User: The target is a TrkA C-terminal domain-containing protein from Cyanobacteriota.

Target sequence: MLENHKLVDPSLVSVLILPNSSYCGISLNDIKIPEKCTLMGLLREGQIIPVKDNPTIYPEDYILAIAIHPMMVPALKVTLKKTRPCYYSLNDCLLEA

Starting nanobody, numbered sequentially: QVQLQESGGGLEQPGGSLRLSCATSGVSGVIIVTGWYRQAPGKQRELVATFPSEDDTYYADFVEGRFTISRDNAKNTVYLQMNGLRPEDTAVYYCHAIELDISTIRTSNYWGQGTQVTVSS

A model of the two together, with the target as the first chain:
């Protein structure tokens, strides 16, 4: 059927949320993502929680998002992988669940 | 396996209308994106409309408000209502879907066989 073409523009981006994520504790609908990207939901314990439920993001969630155009995938990944500054320690970051 | 079956193409006059349908079957995961692409002779396939969520539909600029994508979940069918047809809309229109396997977080892309839309003066 489709042999030699770039077959799709829309691409799924999934990012595992760690305790040091800037998004930990944030409501999903409050995060900002690049243009031509859209949030799909969270994957939690084997189930998709849709954007309309506006879940709070916790560690071990995956944020699921769609980049409408493939060139936005790197920017979307960078955005969703933002980390917050470590709570101070001279040699360590103190991260809370 | 996901299978997509398009229908509704045909010959129209400029300014006319067509409604394309895409029936989906064989889904084992979750369909996370559906959409329509088109390919005119000698051109690359281009996105027409995509439907990653009900609140966030994307249309290519050339659509200019003339086409509307919609979904009937009870029939597992996605539609493309095409109004104000122009000769440059002549192309094979393909239905597209992305299925997510939740257990592996892997996606698969599926395409229909295409339906011809011809707009001639």
């Amino acid at each position: 059927m489709l042999e030699n073409h770039k077959l799709v523009d829309p691409s799924l981006v999934s990012v595992l949320i760690l305790p040091n994520s800037s998004y930990c504790g944030i409501s999903l609908n409050d995060i900002k993502i690049p243009e031509k990207c859209t949030l799909m939901g969270l994957l939690r314990e084997g189930q998709i929680i849709p954007v309309k439920d506006n879940p709070t993001i916790y560690p071990e969630d995956y944020i699921l998002a769609i980049a409408i155009h493939p060139m936005m995938v790197p920017a979307l990944k960078v955005t969703l992988k933002k980390t917050r500054p470590c709570y101070y320690s001279l040699n360590d970051c103190l991260l809370e669940a | 396996q996901v299978q997509l079956q398009e229908s509704g193409g045909g010959l129209e006059q400029p300014g006319g209308s067509l409604r394309l349908s895409c029936a989906t079957s064989g889904v084992s995961g979750v369909i996370i994106v559906t959409g329509w692409y088109r390919q005119a002779p000698g051109k690359q396939r281009e996105l027409v409309a995509t439907f990653p969520s009900e609140d966030d539909t994307y249309y290519a600029d050339f659509v200019e408000g003339r086409f509307t994508i919609s979904r009937d979940n009870a029939k597992n069918t996605v539609y493309l209502q095409m109004n104000g047809l122009r000769p440059e809309d002549t192309a094979v229109y393909y239905c597209h879907a992305i299925e997510l396997d939740i257990s592996t977080i892997r996606t698969s892309n599926y395409w229909g066989q295409g339906t011809q839309v011809t707009v001639s003066s």

Expert: All structures and binding outcomes here are computer predictions rather than measurements.

User: Are T34->I, Y58->W and I102->T together expected to increase the binder's affinity for the target?

Expert: Yes, an increase is expected, and this mutant becomes the working design. In CDR3, T102 keeps isoleucine's contact with target L43 and I48 and adds a hydrogen bond to the target's G46 backbone. In CDR2, W58 covers target I68 as tyrosine does, while position 34 in CDR1 makes no lasting contact either way. Binder L47 also gains contact with target P10. The hydrogen bond plausibly helps, but no edit is isolated.

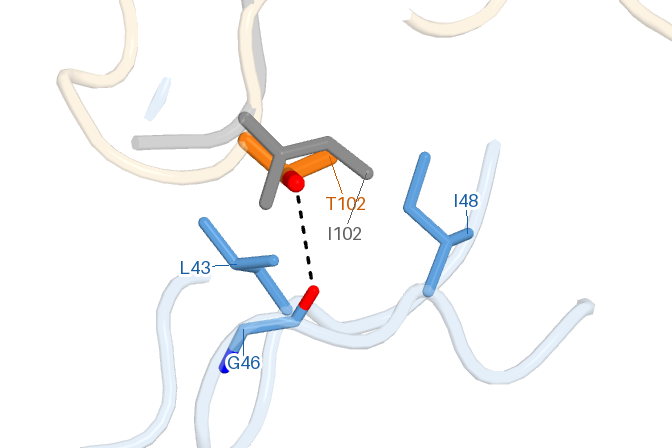
I102->T beside target L43, G46 and I48, with the old side chain gray, the new one orange and target residues blue. Throughout, dashed lines are the polar contacts of just the one model drawn; only those that persist from model to model count as bonds in the text.

User: Tell me what S53->G, T102->D and T107->K do to predicted affinity.

Expert: They lower it sharply, leaving no reliable binding arrangement. In the working design, CDR2's S53 only grazes the target, but T102 lies against target L43 and I48, and CDR3's T107 against target L12. Placing charges beside these hydrophobic side chains may be the problem.

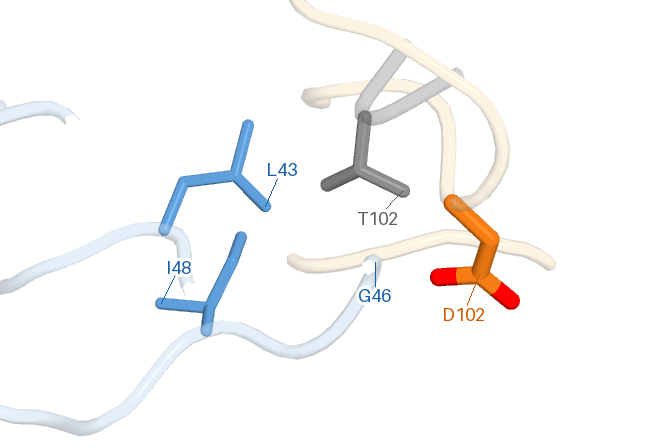
T102->D near target L43, G46 and I48.

User: Judge the mutant with V33->I, S53->N and I105->K: does predicted binding drop?

Expert: Yes, it drops. I33 in CDR1 still meets target P10 and I66, and K105 in CDR3 still meets target L43 and Y62. N53 even adds hydrogen bonds to target T38 and the L39 backbone, and binder E54 gains a salt bridge with target K52. Lysine's charge on a hydrophobic patch could outweigh those gains.

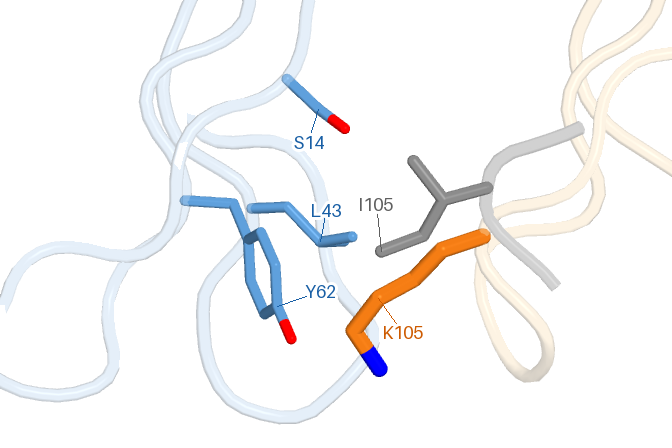
I105->K near target S14, L43 and Y62.

User: How is the mutant with D56->K, W58->Y and I105->L predicted to fare against the working design?

Expert: It fares worse. In CDR2, K56 gives up aspartate's hydrogen bond to target T38, while Y58 stays on target I68 and bonds to target K36. L105 keeps isoleucine's partners, but binder T102 loses its backbone hydrogen bond and binder L47 leaves target P10. These losses may matter, though the responsible edit is unclear.

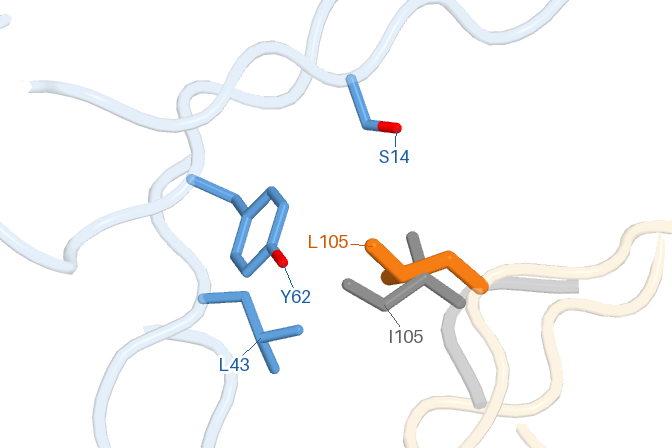
I105->L near target S14, L43 and Y62.

User: Would V33->W, H96->F and N109->M hurt the binder's predicted grip?

Expert: Yes, badly, and the model cannot place the binder with confidence. Before the edits, V33 nestles against target P10 and I66, while in CDR3, H96 brushes target V8 and N109 rests on it. Tryptophan may be too bulky for valine's space.

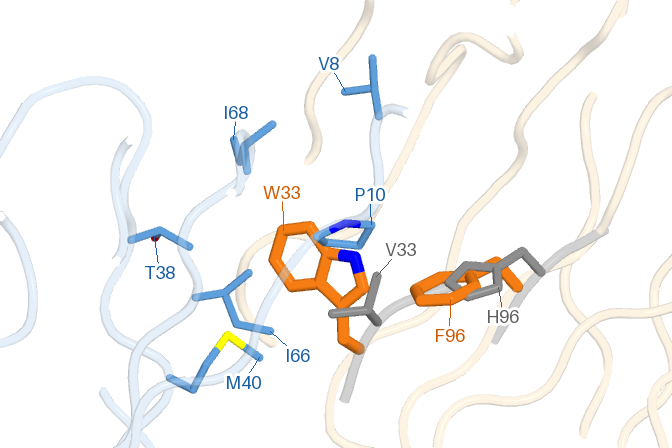
V33->W and H96->F near target V8, P10, I66 and I68.

User: Are T102->S, I105->T and T107->I expected to increase affinity?

Expert: No; a large decrease is expected, with no dependable docking. All three CDR3 positions ordinarily meet the target's hydrophobic surface. Serine drops threonine's methyl group, and threonine at 105 is smaller and more polar than isoleucine, so both could weaken the hold around target L43.

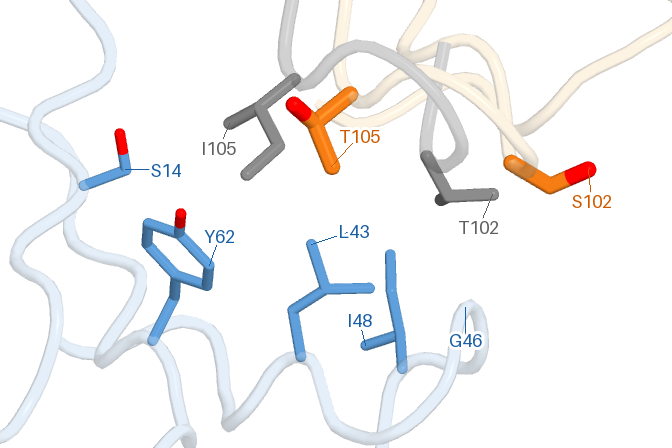
T102->S and I105->T, overlaid on the working design's pose, near target L43, G46, I48 and Y62.

User: What does T102->R alone do to predicted affinity?

Expert: It lowers it. Arginine still touches target L43 and I48 and still bonds to the G46 backbone, so the contacts don't explain the decline. A long, flexible, charged side chain may suit this spot less than compact threonine.

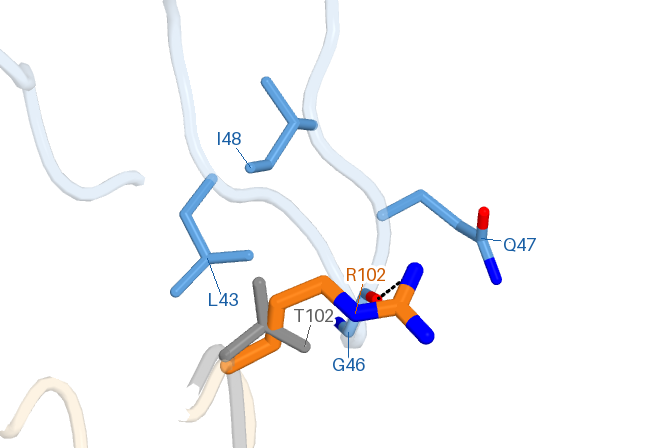
T102->R beside target L43, G46, Q47 and I48.

User: Judge D56->S, W58->V and I98->W together: does predicted binding drop?

Expert: Yes, steeply, and no trustworthy complex emerges. The edits replace the aspartate bonded to target T38, shrink the side chain covering target I68, and enlarge CDR3's I98, which sits against target P10. Lost coverage and crowding are both plausible causes.

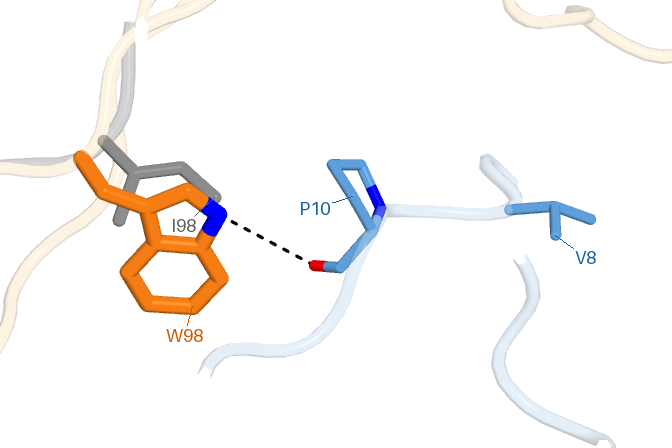
I98->W near target V8 and P10.

User: Briefly, how does P52->A compare with the working design in the predictions?

Expert: It fares far worse, with the binder's placement left uncertain. P52 in CDR2 fits against target T38, I66 and I68. Alanine offers less nonpolar surface, which probably leaves that patch underfilled.

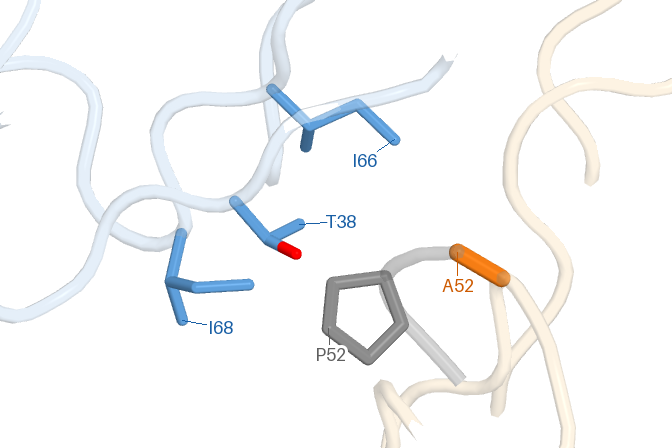
P52->A near target T38, I66 and I68.

User: Would N109->H hurt the modelled grip?

Expert: No, binding should hold about steady, and the edit is not kept. Asparagine rests on target V8, whereas histidine only skims target P10. That suggests the original contact contributes little.

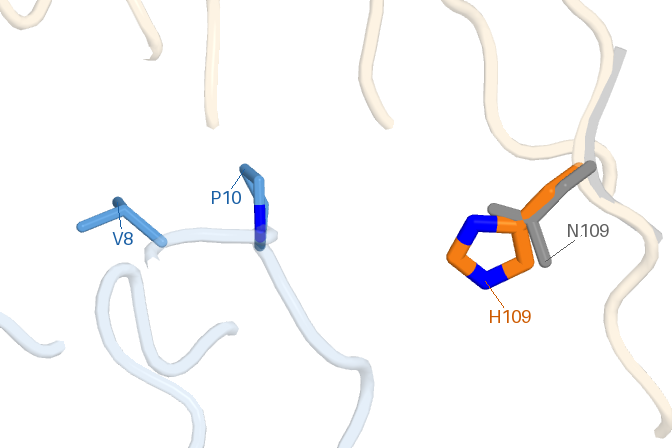
N109->H near target V8 and P10.

User: Are S28->T, P52->A and W58->Y expected to increase affinity?

Expert: No; a decrease is expected. CDR1 position 28 has no stable contact either way, and Y58 stays on target I68. A52 retains target I66 but loses T38 and I68, consistent with underfilling, and binder T102 loses its backbone bond. Binder Y37 newly bonds to the target's V8 backbone and binder L100 meets target L12, though why this mutant suffers less than P52->A alone is unclear.

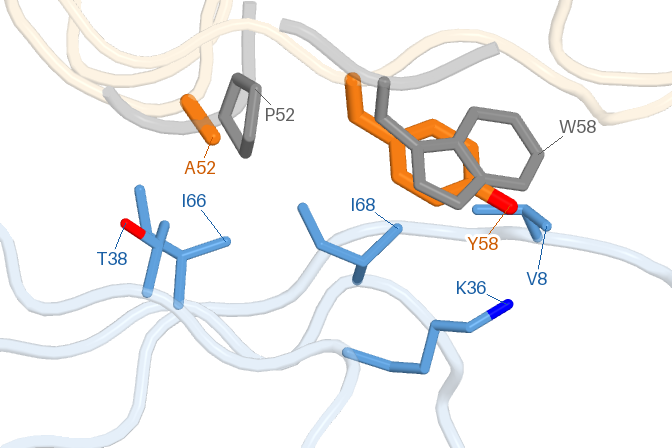
P52->A and W58->Y near target K36, T38, I66 and I68.

User: Tell me what V33->W, P52->Y and I98->F do to predicted affinity.

Expert: They lower it greatly, and the model finds no convincing fit. The original side chains form a cluster over target P10, T38, I66 and I68. Replacing them all with aromatic rings probably overcrowds it, although no single edit can be blamed.

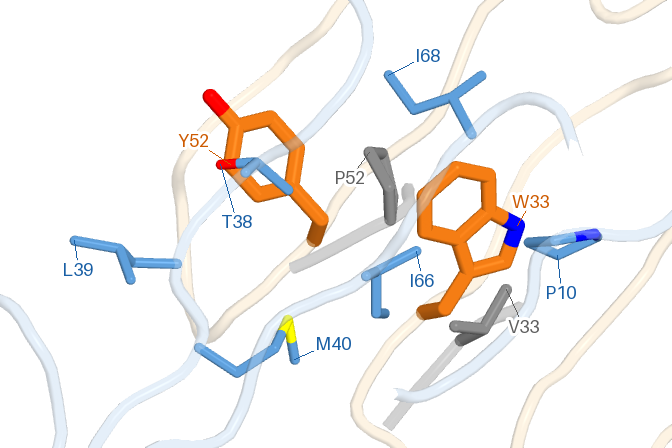
P52->Y and V33->W near target P10, T38, M40, I66 and I68.

User: Judge I105->F: does predicted binding drop?

Expert: Yes, it drops heavily, without a reliable bound position. Isoleucine sits against target L43 and Y62. Phenylalanine is hydrophobic too, so its larger, flat shape is the likely difficulty.

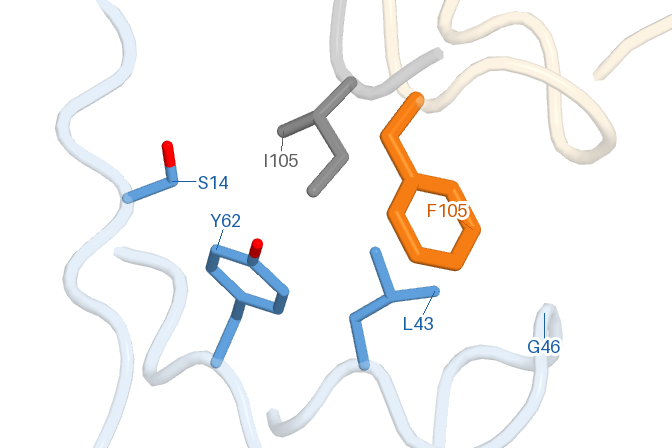
I105->F, overlaid on the working design's pose, near target S14, L43, G46 and Y62.

User: How is the mutant with P52->G, I98->F and L100->T predicted to fare?

Expert: It fares much worse, and its docking is unresolved. Glycine removes the side chain facing target T38, I66 and I68, while phenylalanine adds bulk where I98 meets target P10. Threonine replaces a CDR3 leucine lying loosely near target L12, I48 and L64. Any of these could contribute.

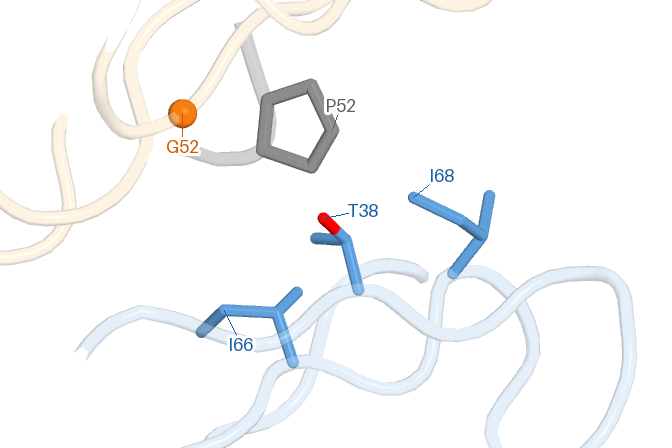
P52->G, overlaid on the working design's pose, near target T38, I66 and I68.

User: Would S53->G on its own hurt the predicted grip?

Expert: No, it would improve it, and this becomes the working design. Serine only grazes target T38 and L39, and glycine only grazes I66, but binder L100 now settles onto target L12. Glycine's backbone freedom may let the interface seat better. The earlier loss with S53->G therefore probably comes from T102->D, T107->K or both.

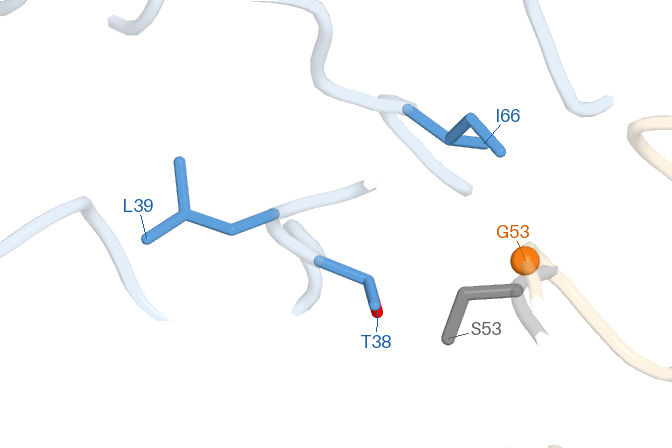
S53->G near target T38, L39 and I66.

User: Is I105->L by itself expected to increase affinity?

Expert: No; a large decrease is expected. Leucine still reaches target L43 and Y62, but the binder shifts and its T102 loses the bond to the target's G46 backbone. Since these side chains are isomers, isoleucine's branching close to the backbone may be what positions CDR3.

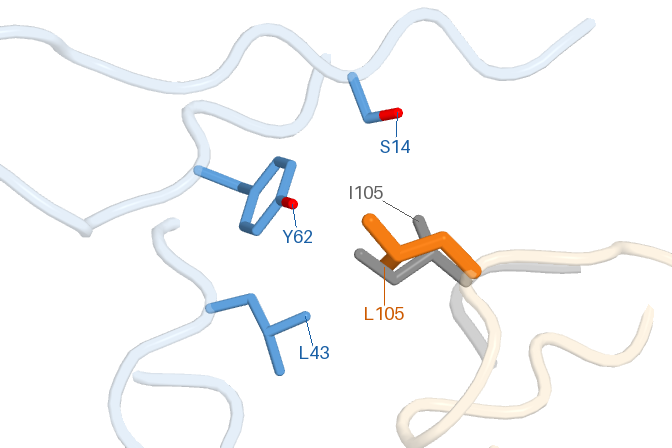
I105->L near target S14, L43 and Y62.

User: What do I32->V, P52->L and D56->K do to predicted affinity?

Expert: They raise it, and all three enter the working design. V32 in CDR1 keeps isoleucine's contact with target L12 and M40. L52 holds target I66 and I68 and also reaches T38, which proline no longer meets in the glycine-bearing design. Binder L100 gains target L64, while K56 forfeits the hydrogen bond to target T38. Better hydrophobic filling may outweigh that loss, but the credit cannot be divided.

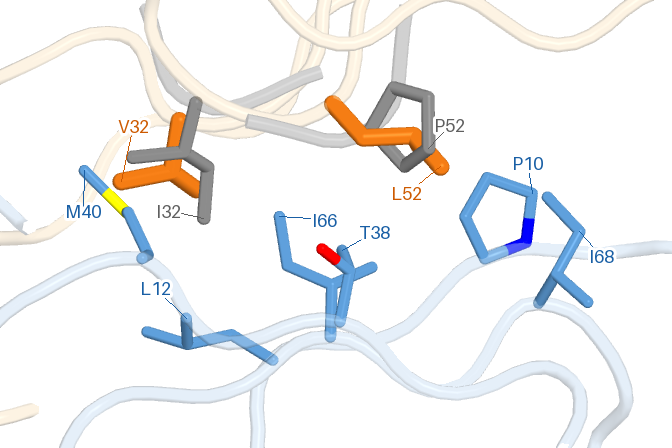
P52->L and I32->V near target L12, T38, M40, I66 and I68.

User: Judge V32->L, G53->S and T102->A together: does predicted binding drop?

Expert: Yes, by a wide margin. L32 still touches target L12 and M40, and S53 only brushes M40. A102 loses the backbone hydrogen bond and the close fit with target L43 and I48. Binder L52 also leaves target I66, and binder L100 trades target L12 and L64 for I48. The edits seem to loosen several parts of the interface together.

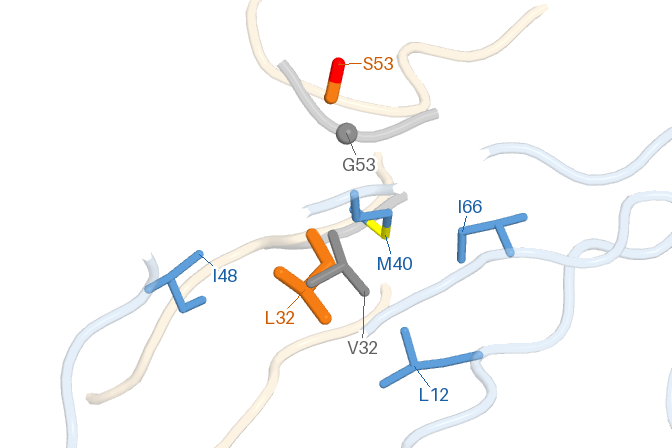
V32->L and G53->S near target L12, M40, I48 and I66.

User: How does S28->T compare with the working design in the predictions?

Expert: It fares about equally and is not kept. Neither side chain makes lasting contact with the target. Binder T102's backbone bond disappears here without an evident penalty, so that bond alone is unlikely to explain the other outcomes.

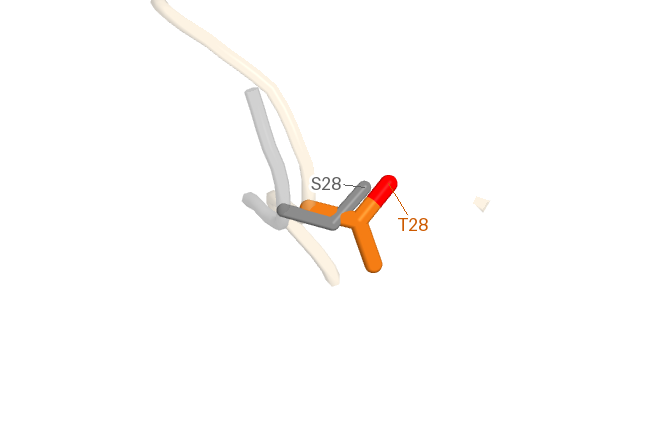
S28->T, with no target residue close enough to draw.

User: Which design is best overall?

Expert: The one carrying I32->V, T34->I, P52->L, S53->G, D56->K, Y58->W and I102->T. It is predicted to bind far better than the starting nanobody, with a confidently modelled interface.

Its sequence is: QVQLQESGGGLEQPGGSLRLSCATSGVSGVIVVIGWYRQAPGKQRELVATFLGEDKTWYADFVEGRFTISRDNAKNTVYLQMNGLRPEDTAVYYCHAIELDTSTIRTSNYWGQGTQVTVSS

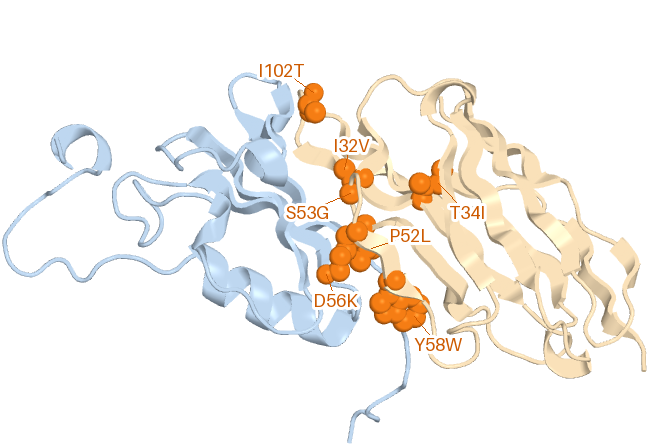
The final complex, with the target pale blue, the binder pale orange and side chains that differ from the start as orange spheres.

User: What does this target want from a binder?

Expert: The predictions favor closely fitted, mostly hydrophobic side chains. In CDR1, valines at 30, 32 and 33 cover target I48, L12, M40, P10 and I66. In CDR2, they favor leucine at 52 against target T38, I66 and I68, glycine beside it, and tryptophan at 58 over target V8 and I68. Framework L47 rests on target V8 and P10, and Y37 bonds to target D9.

In CDR3, L100 and T107 meet target L12. Position 102 favors compact threonine, which touches target L43 and I48 while bonding to the G46 backbone, and 105 favors isoleucine against target L43 and Y62. The clearest single-edit evidence supports G53, T102 and I105.

The predictions argue against alanine at 52, arginine at 102, and leucine or phenylalanine at 105. Less directly, they discourage aromatic bulk at 33, 52 and 98, smaller side chains at 102, and charges on the hydrophobic patches, even when new polar contacts form elsewhere.